# Designing a minibinder for a periplasmic mercury ion-binding protein

The target is a periplasmic mercury ion-binding protein from Alphaproteobacteria, or possibly one domain of it.

Target sequence: MAAPQQARIEVSELFCPSCPLIAAQAVKSIDSVEIIEGDYDQDAETIVFLVSFDDAVTNAEEIADAPFEYGYPGRVLEMLTGS

The starting design is a helical minibinder of 82 residues: SSEEELFEEAVEILQELVDRGDFEALQYLLRILQAEAPEEMKNKIRQLISAVYAAMKAGEEEYEEVVEAIKEMIEEVFAEQS

Here is the predicted structure of the unmutated complex.
Amino acid sequence: MAAPQQARIEVSELFCPSCPLIAAQAVKSIDSVEIIEGDYDQDAETIVFLVSFDDAVTNAEEIADAPFEYGYPGRVLEMLTGS
Amino acid sequence: SSEEELFEEAVEILQELVDRGDFEALQYLLRILQAEAPEEMKNKIRQLISAVYAAMKAGEEEYEEVVEAIKEMIEEVFAEQS
Repeated sequence: MAAPQQARIEVSELFCPSCPLIAAQAVKSIDSVEIIEGDYDQDAETIVFLVSFDDAVTNAEEIADAPFEYGYPGRVLEMLTGS
Repeated sequence: SSEEELFEEAVEILQELVDRGDFEALQYLLRILQAEAPEEMKNKIRQLISAVYAAMKAGEEEYEEVVEAIKEMIEEVFAEQS
């Protein structure tokens, strides 16, 4: 089993307390992606997902792009060295 | 003021459609409202439309949480814009 890649993905414009739930669905819609944890900042209207993924299937930019179609701007904050 | 009355009436209709599970009608009405909404509201309505799609695809474990999120979002988008 190859070690999964990890990245921190920031998703923004979460205007409501339940928006993190919907934003998570967008991220999980990408094959191989699993959400390890989320750091929701209600005042900033952002959540930072720590995700794992198979770099043979997807990449961090694709994961960050998925929320845009749901109405949530996303971007890659950092790539984590494989662990 | 007539915009405020329209949005208040829309909230009641949207919530009734959610309670009935009539997600096709809900999507249709949301797209009409999106077309007439100010630009800053359009993205919030897009997020709401996305939540409705999630409810339509949700398994039994996720459905109630997504439906509750939709109901909160309807209030946040339409009731708090007045």

Every structure here is a prediction, and every binding outcome is inferred from those predictions, with nothing measured.

The binder meets the target with its third and fourth helices. On helix 3, Asn43, Gln47 and Ser50 form hydrogen bonds with the target's Glu13 and its stretch from Tyr70 to Tyr72. On helix 4, Met73, Glu76 and Val77 gather around the target's loop at Phe15 and Cys16, while Glu72 hydrogen-bonds to target Ser18.

Each round mutates the parent sequence, meaning the best design so far, and is compared with it.

## Round 1

What happens when helix 3 takes R46F and Q47K?

Prediction: The pair comes out ahead and is carried forward.

Binder Gln47 hydrogen-bonds to the backbone of target Glu13. Lys47 instead forms a salt bridge with that residue's acidic side chain. It still lies against the target's Phe15, Gly71 and Tyr72 and bonds to the Gly71 backbone, though the hydrogen bond to Tyr72 goes. Binder Phe46 covers Gly71, as the arginine did.

The charge pairing plausibly outweighs the loss of backbone hydrogen bonds from binder Asn43 and Ser50, but neither mutation is tested alone.

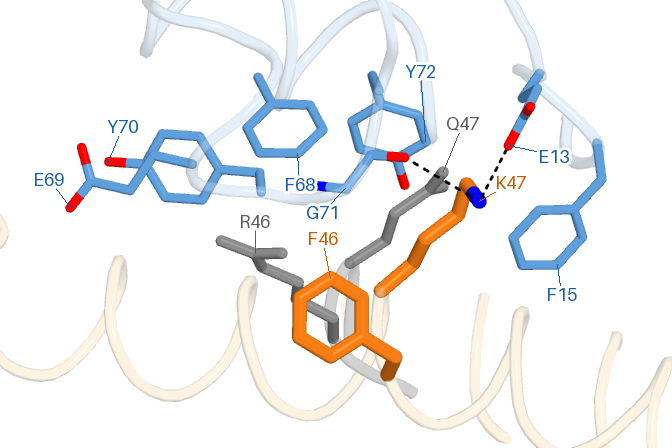
Q47K and R46F near target Glu13, Phe15 and Gly71, with old side chains gray, new ones orange and target residues blue. Each close-up shows one of several predicted models, with close polar atoms joined by dashes; the description keeps to bonds found in a majority of the models.

## Round 2

How does the binder fare with A51M in helix 3 and V77H in helix 4?

Prediction: It falls far behind, and the parent sequence stays.

In the parent sequence, binder Ala51 grazes target Ile22 and Val77 rests on target Phe15. The variant cannot be placed reliably on the target. Methionine may need more room than is available, or histidine may be too polar for the valine's site.

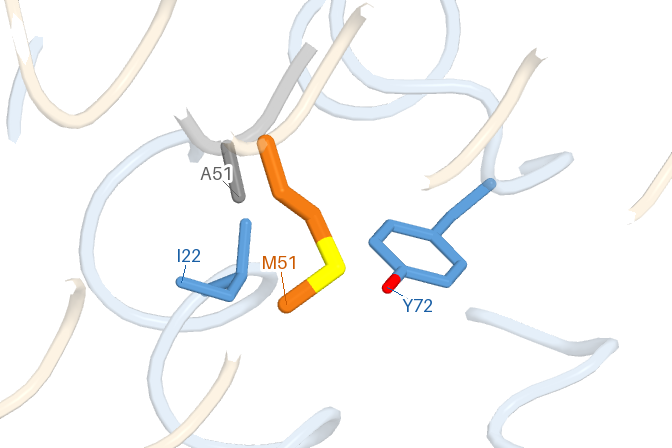
A51M beside target Ile22 and Tyr72.

## Round 3

What follows from F46Y together with K47Q?

Prediction: These mutations are expected to impair binding and are dropped.

Binder Tyr46 adds a hydrogen bond to the backbone of target Glu69 and spreads over Glu69, Tyr70 and Gly71. Gln47 bonds to the target backbone at Glu13 and Gly71 but cannot form a salt bridge. Losing that charge pair is a likely cost, although the tyrosine's share is unknown.

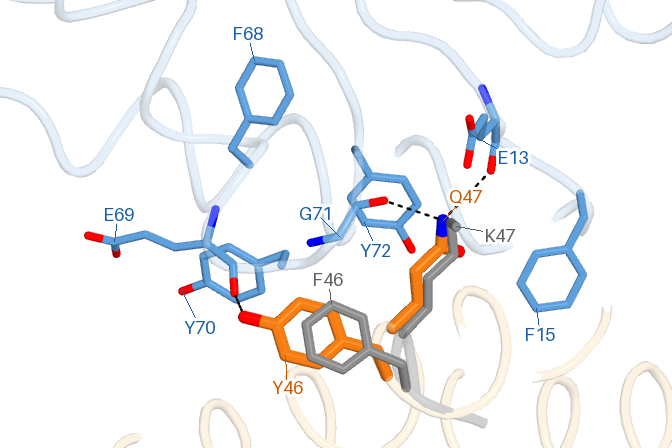
K47Q and F46Y with target Glu13, Phe15 and the stretch from Phe68 to Tyr72.

## Round 4

Suppose serine enters both helices, through K47S and E65S. What results?

Prediction: The variant lands well behind the parent sequence.

No dependable binding arrangement emerges. Serine at binder position 47 is uncharged and probably too short to reach target Glu13. The other mutation removes Glu65, which touches target Leu21 and hydrogen-bonds to Gln25, so either loss could matter.

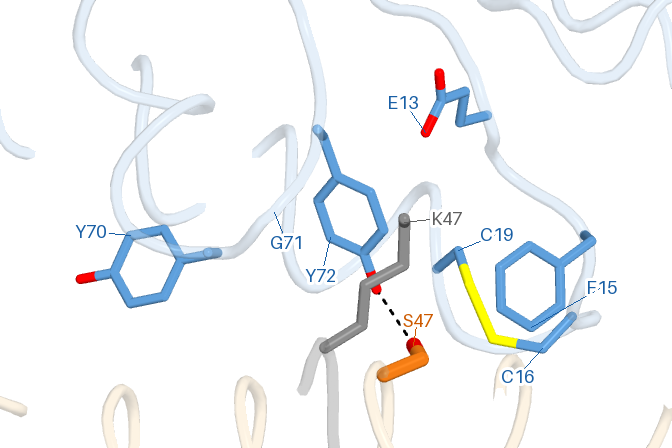
K47S among target Glu13, Phe15, Gly71 and Tyr72.

## Round 5

What is the effect of K47Y with E76L?

Prediction: A large impairment of binding is computed, so neither is kept.

The variant's position on the target is uncertain. Tyrosine replaces the flexible, charged binder Lys47 with a rigid ring that cannot form a salt bridge to target Glu13. Leucine might seem a fair replacement for binder Glu76 beside target Phe15, but its own effect cannot be separated out.

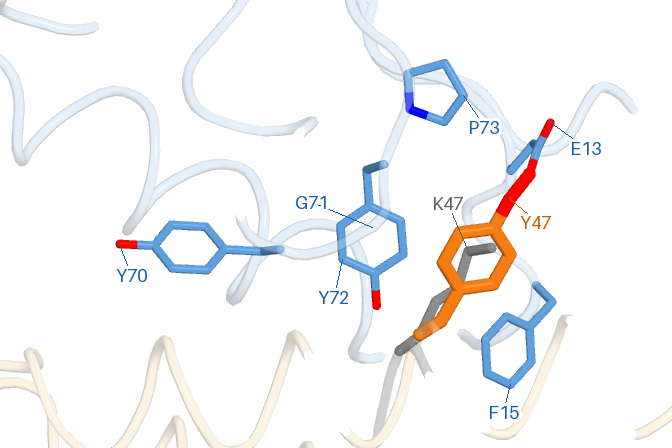
K47Y near target Glu13, Phe15 and Tyr72.

## Round 6

Where do two glutamines, F46Q and E72Q, leave the design?

Prediction: It comes out behind, and the parent sequence stands.

Binder Gln46 makes no lasting contact, whereas phenylalanine covers target Gly71. Binder Gln72 still touches target Ser18 but lacks the glutamate's hydrogen bonds to its side chain and backbone. A charged carboxylate is generally a stronger acceptor than an amide, and both sites may contribute to the decline.

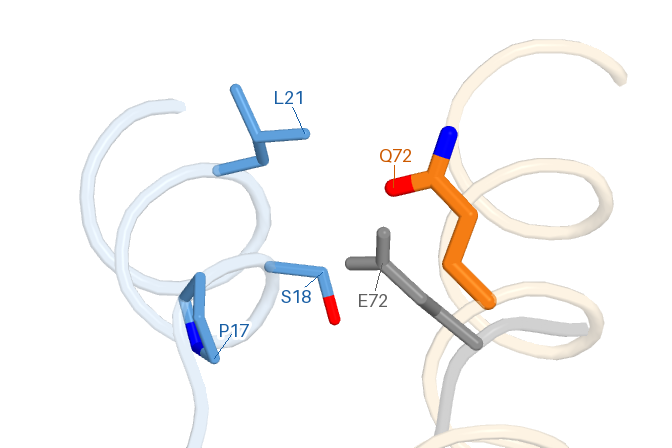
E72Q next to target Pro17, Ser18 and Leu21.

## Round 7

What does K44R do by itself?

Prediction: The variant is about level with the parent sequence and is not adopted.

At this helix 3 position, lysine and arginine both lean on target Phe15. Each is long and positively charged, which may explain why they serve equally well.

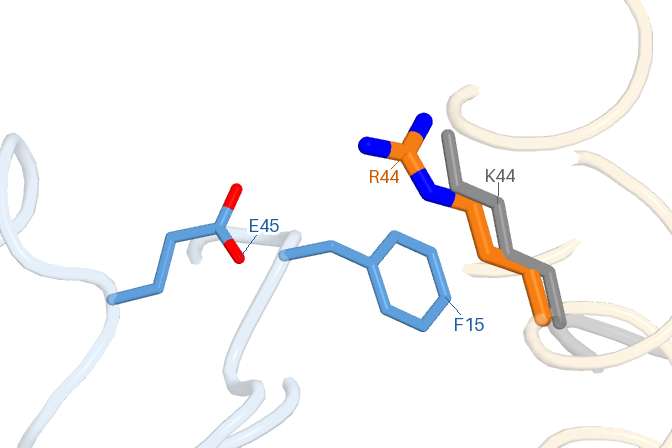
K44R with target Phe15 and Glu45.

## Round 8

And if K44R is joined by A54E?

Prediction: Modelled binding is essentially unchanged, so the parent sequence remains.

Binder Arg44 again rests on target Phe15. Further along helix 3, Ala54 touches only target Tyr70, while Glu54 hydrogen-bonds to it and also reaches Gln25. Binder Glu62 meanwhile loses contact with Gln25. That loss, or the cost of drawing a charged group away from water, may cancel the gain.

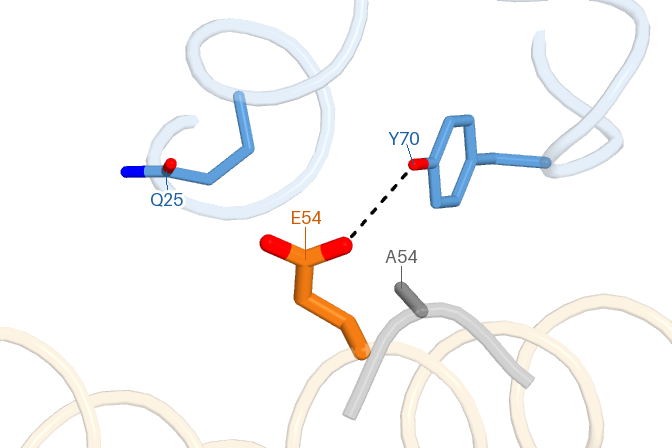
A54E near target Gln25 and Tyr70.

## Round 9

How does A54M compare?

Prediction: It comes out far ahead and becomes the parent sequence.

Binder Met54 keeps the alanine's contact with target Tyr70 and extends to Ile22, Gln25 and Ala26. Binder Val66 loses its contact with Ile22, but the gain belongs to this single mutation. A flexible, nonpolar side chain appears to fill this largely hydrophobic patch between target helices better than either short alanine or charged glutamate.

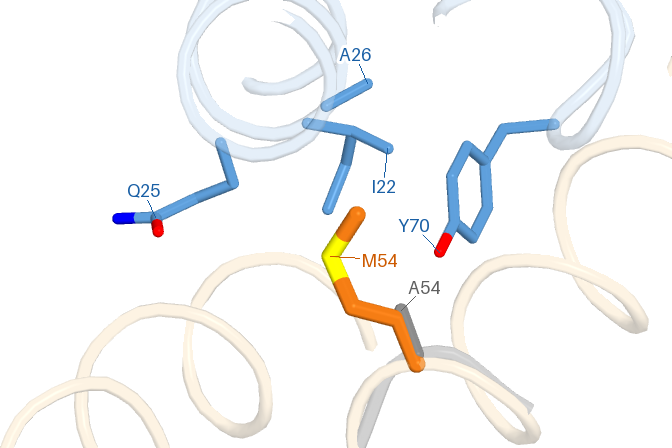
A54M with target Ile22, Gln25, Ala26 and Tyr70.

## Round 10

What comes of combining K44R with S50G?

Prediction: The combination is predicted to improve binding, and both mutations carry forward.

Binder Arg44 preserves the contact with target Phe15. Ser50 sits against target Tyr70, which Gly50 only brushes, and binder Met73 gains contact with target Cys16.

Because K44R alone was neutral in an earlier parent sequence, glycine is the likelier contributor, though it is not isolated here. Glycine usually destabilizes a helix, but removing a side chain might let the surfaces settle together.

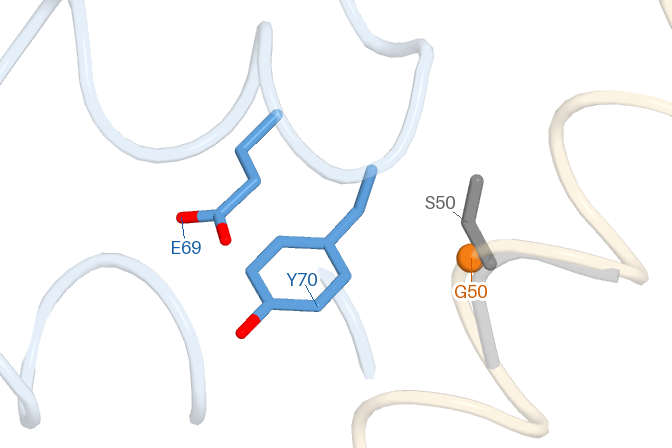
S50G beside target Glu69 and Tyr70.

## Round 11

What happens when helix 4 takes V66L and E76S?

Prediction: This variant moves ahead and is the new parent sequence.

Like the valine, binder Leu66 only skims target Leu21 and Ile22, now grazing Gln25 too. Glu76 lies against target Cys16 and Pro17, whereas Ser76 lightly touches these and Phe15. Elsewhere, binder Glu62, Ala69 and Met73 lose contact with target Gln25, Ile22 and Phe15, respectively.

The contacts do not explain the improvement. Leucine's greater preference for helices, or removal of a charge beside a nonpolar loop, could contribute.

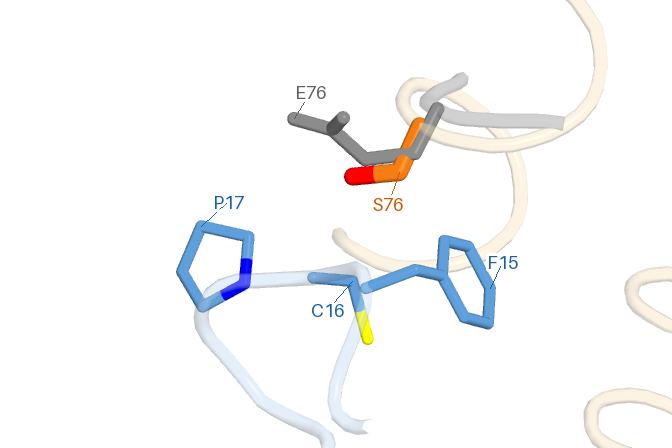
E76S near target Phe15, Cys16 and Pro17.

## Round 12

How do two leucines, K47L and M73L, perform?

Prediction: They leave the design far behind and are discarded.

The model finds no convincing placement for this binder. Leu47 can supply neither the lysine's salt bridge to target Glu13 nor its side-chain hydrogen bond to Gly71. Branched Leu73 may also fit against target Cys16 less easily than methionine does.

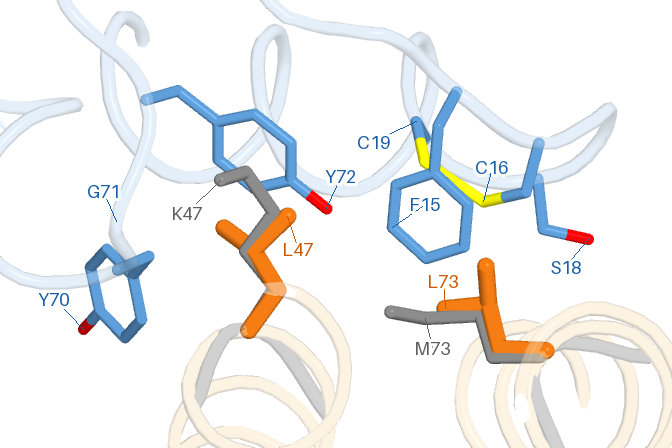
K47L and M73L laid onto the earlier design's pose, near target Phe15, Cys16, Gly71 and Tyr72.

## Round 13

What about K47I with G50W?

Prediction: Binding is expected to be severely impaired, and the parent sequence holds.

Again, no trustworthy complex forms in the model. Isoleucine removes the charge facing target Glu13, while tryptophan puts the largest side chain where binder Gly50 skims target Tyr70. Lost charge pairing, crowding or both could be responsible.

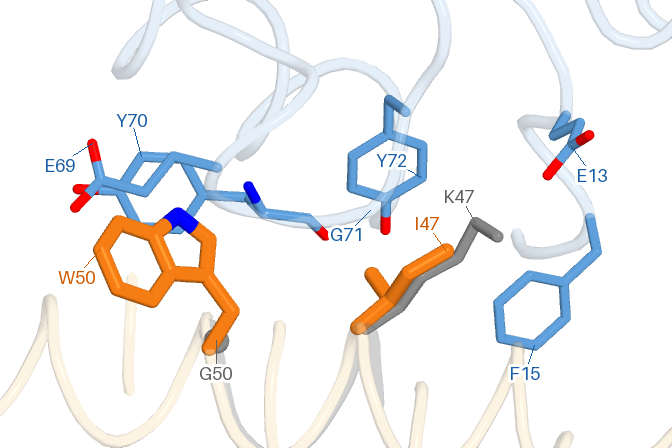
K47I and G50W laid onto the earlier design's pose, near target Glu13, Tyr70 and Gly71.

## Round 14

What does M73W do on its own?

Prediction: The mutant trails the parent sequence by a wide margin.

Binder Met73 touches target Cys16, while Trp73 also reaches Ser18, Cys19, Ile22 and Tyr72. The contacts alone do not account for the drop. A bulky, rigid ring may strain the fit near the target's cysteines, so touching more of the target need not help.

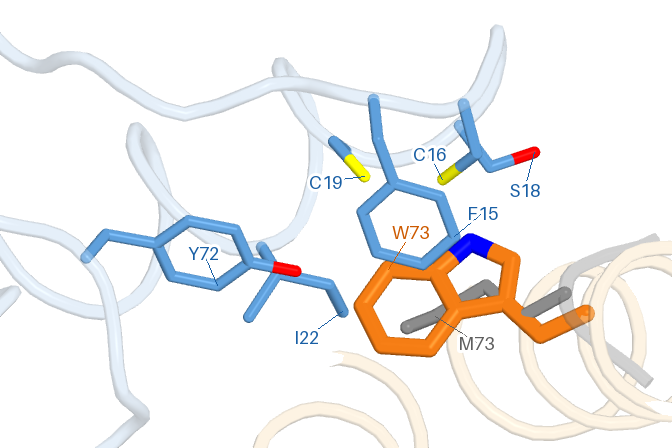
M73W among target Cys16, Ser18, Cys19, Ile22 and Tyr72.

## Round 15

How does the same position respond to M73Y?

Prediction: Tyrosine also comes out far behind, so methionine stays.

Binder Tyr73 contacts target Phe15, Cys16, Cys19 and Ile22 and hydrogen-bonds to Tyr72. Binder Lys47 keeps its salt bridge but no longer lies closely against target Glu13. Together with the tryptophan result, this suggests that a large ring here disturbs the fit.

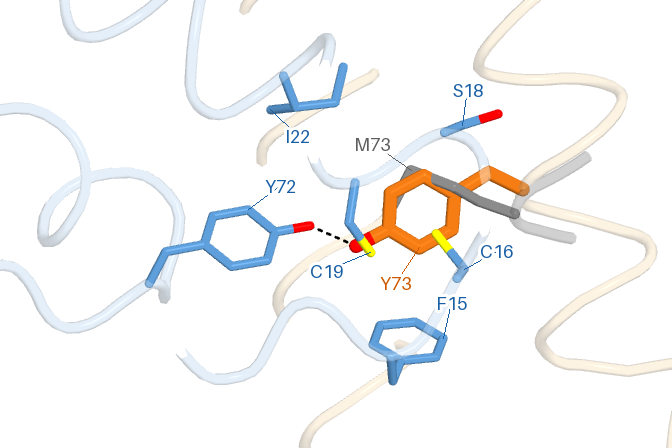
M73Y among target Phe15, Cys16, Cys19, Ile22 and Tyr72.

## Round 16

What is the result of E72H with S76F?

Prediction: The pair is computed to impair binding and is not kept.

Binder His72 retains a hydrogen bond to target Ser18 but loses the glutamate's close fit against it. Phe76 presses on target Cys16 and Pro17, and binder Met73 shifts from Cys16 to Phe15. Losing the carboxylate or crowding this loop could each explain the result.

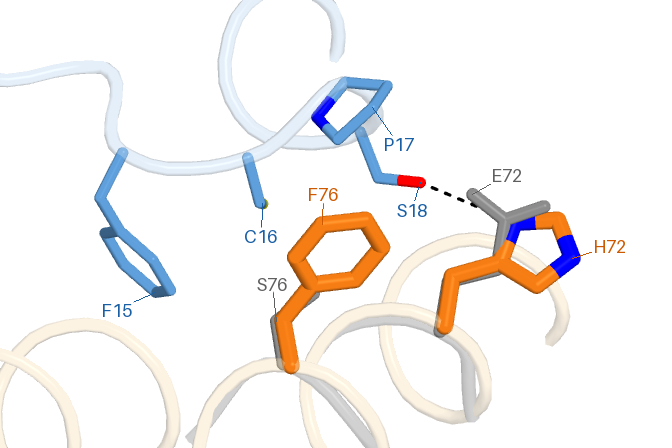
E72H and S76F with target Phe15, Cys16, Pro17 and Ser18.

## The final design

The best design overall comes from round 11: SSEEELFEEAVEILQELVDRGDFEALQYLLRILQAEAPEEMKNRIFKLIGAVYMAMKAGEEEYEELVEAIKEMIESVFAEQS

It carries K44R, R46F, Q47K, S50G, A54M, V66L and E76S. It comes out far ahead of the starting design in the prediction, and its interface is modelled with confidence.

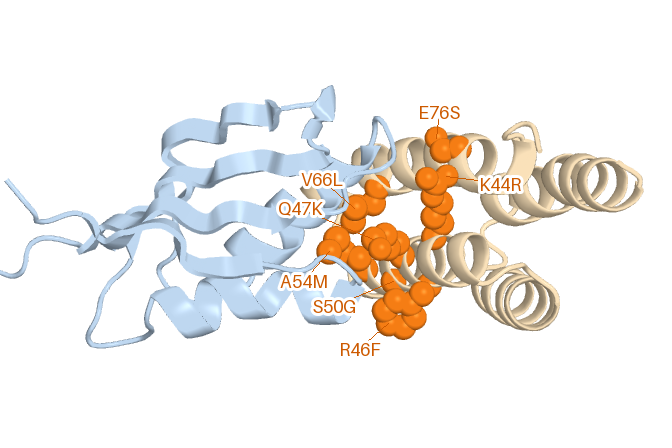
The whole final complex, with the target pale blue, the binder pale orange and side chains that differ from the start shown as orange spheres.

## What this target wants

On binder helix 3, the predictions favor a long, flexible, nonpolar side chain at position 54, where methionine covers target Ile22, Gln25, Ala26 and Tyr70. They also favor lysine at 47, pairing with target Glu13 and bonding to the Gly71 backbone. Every variant replacing that lysine falls behind, though each carries a second mutation. Position 44 accepts lysine or arginine against target Phe15. Less certainly, the predictions favor phenylalanine at 46 over target Gly71 and small residues at 50 and 51.

On helix 4, they favor methionine at 73 against target Cys16. Paired mutations give weaker support to glutamate at 72 for target Ser18, glutamate at 65 beside Leu21, valine at 77 against Phe15, and the combination of binder Leu66 and Ser76.

The predictions argue most clearly against tryptophan or tyrosine at binder position 73. They also discourage removing the positive charge at 47 and, more tentatively, adding bulk at 50, 51 or 76.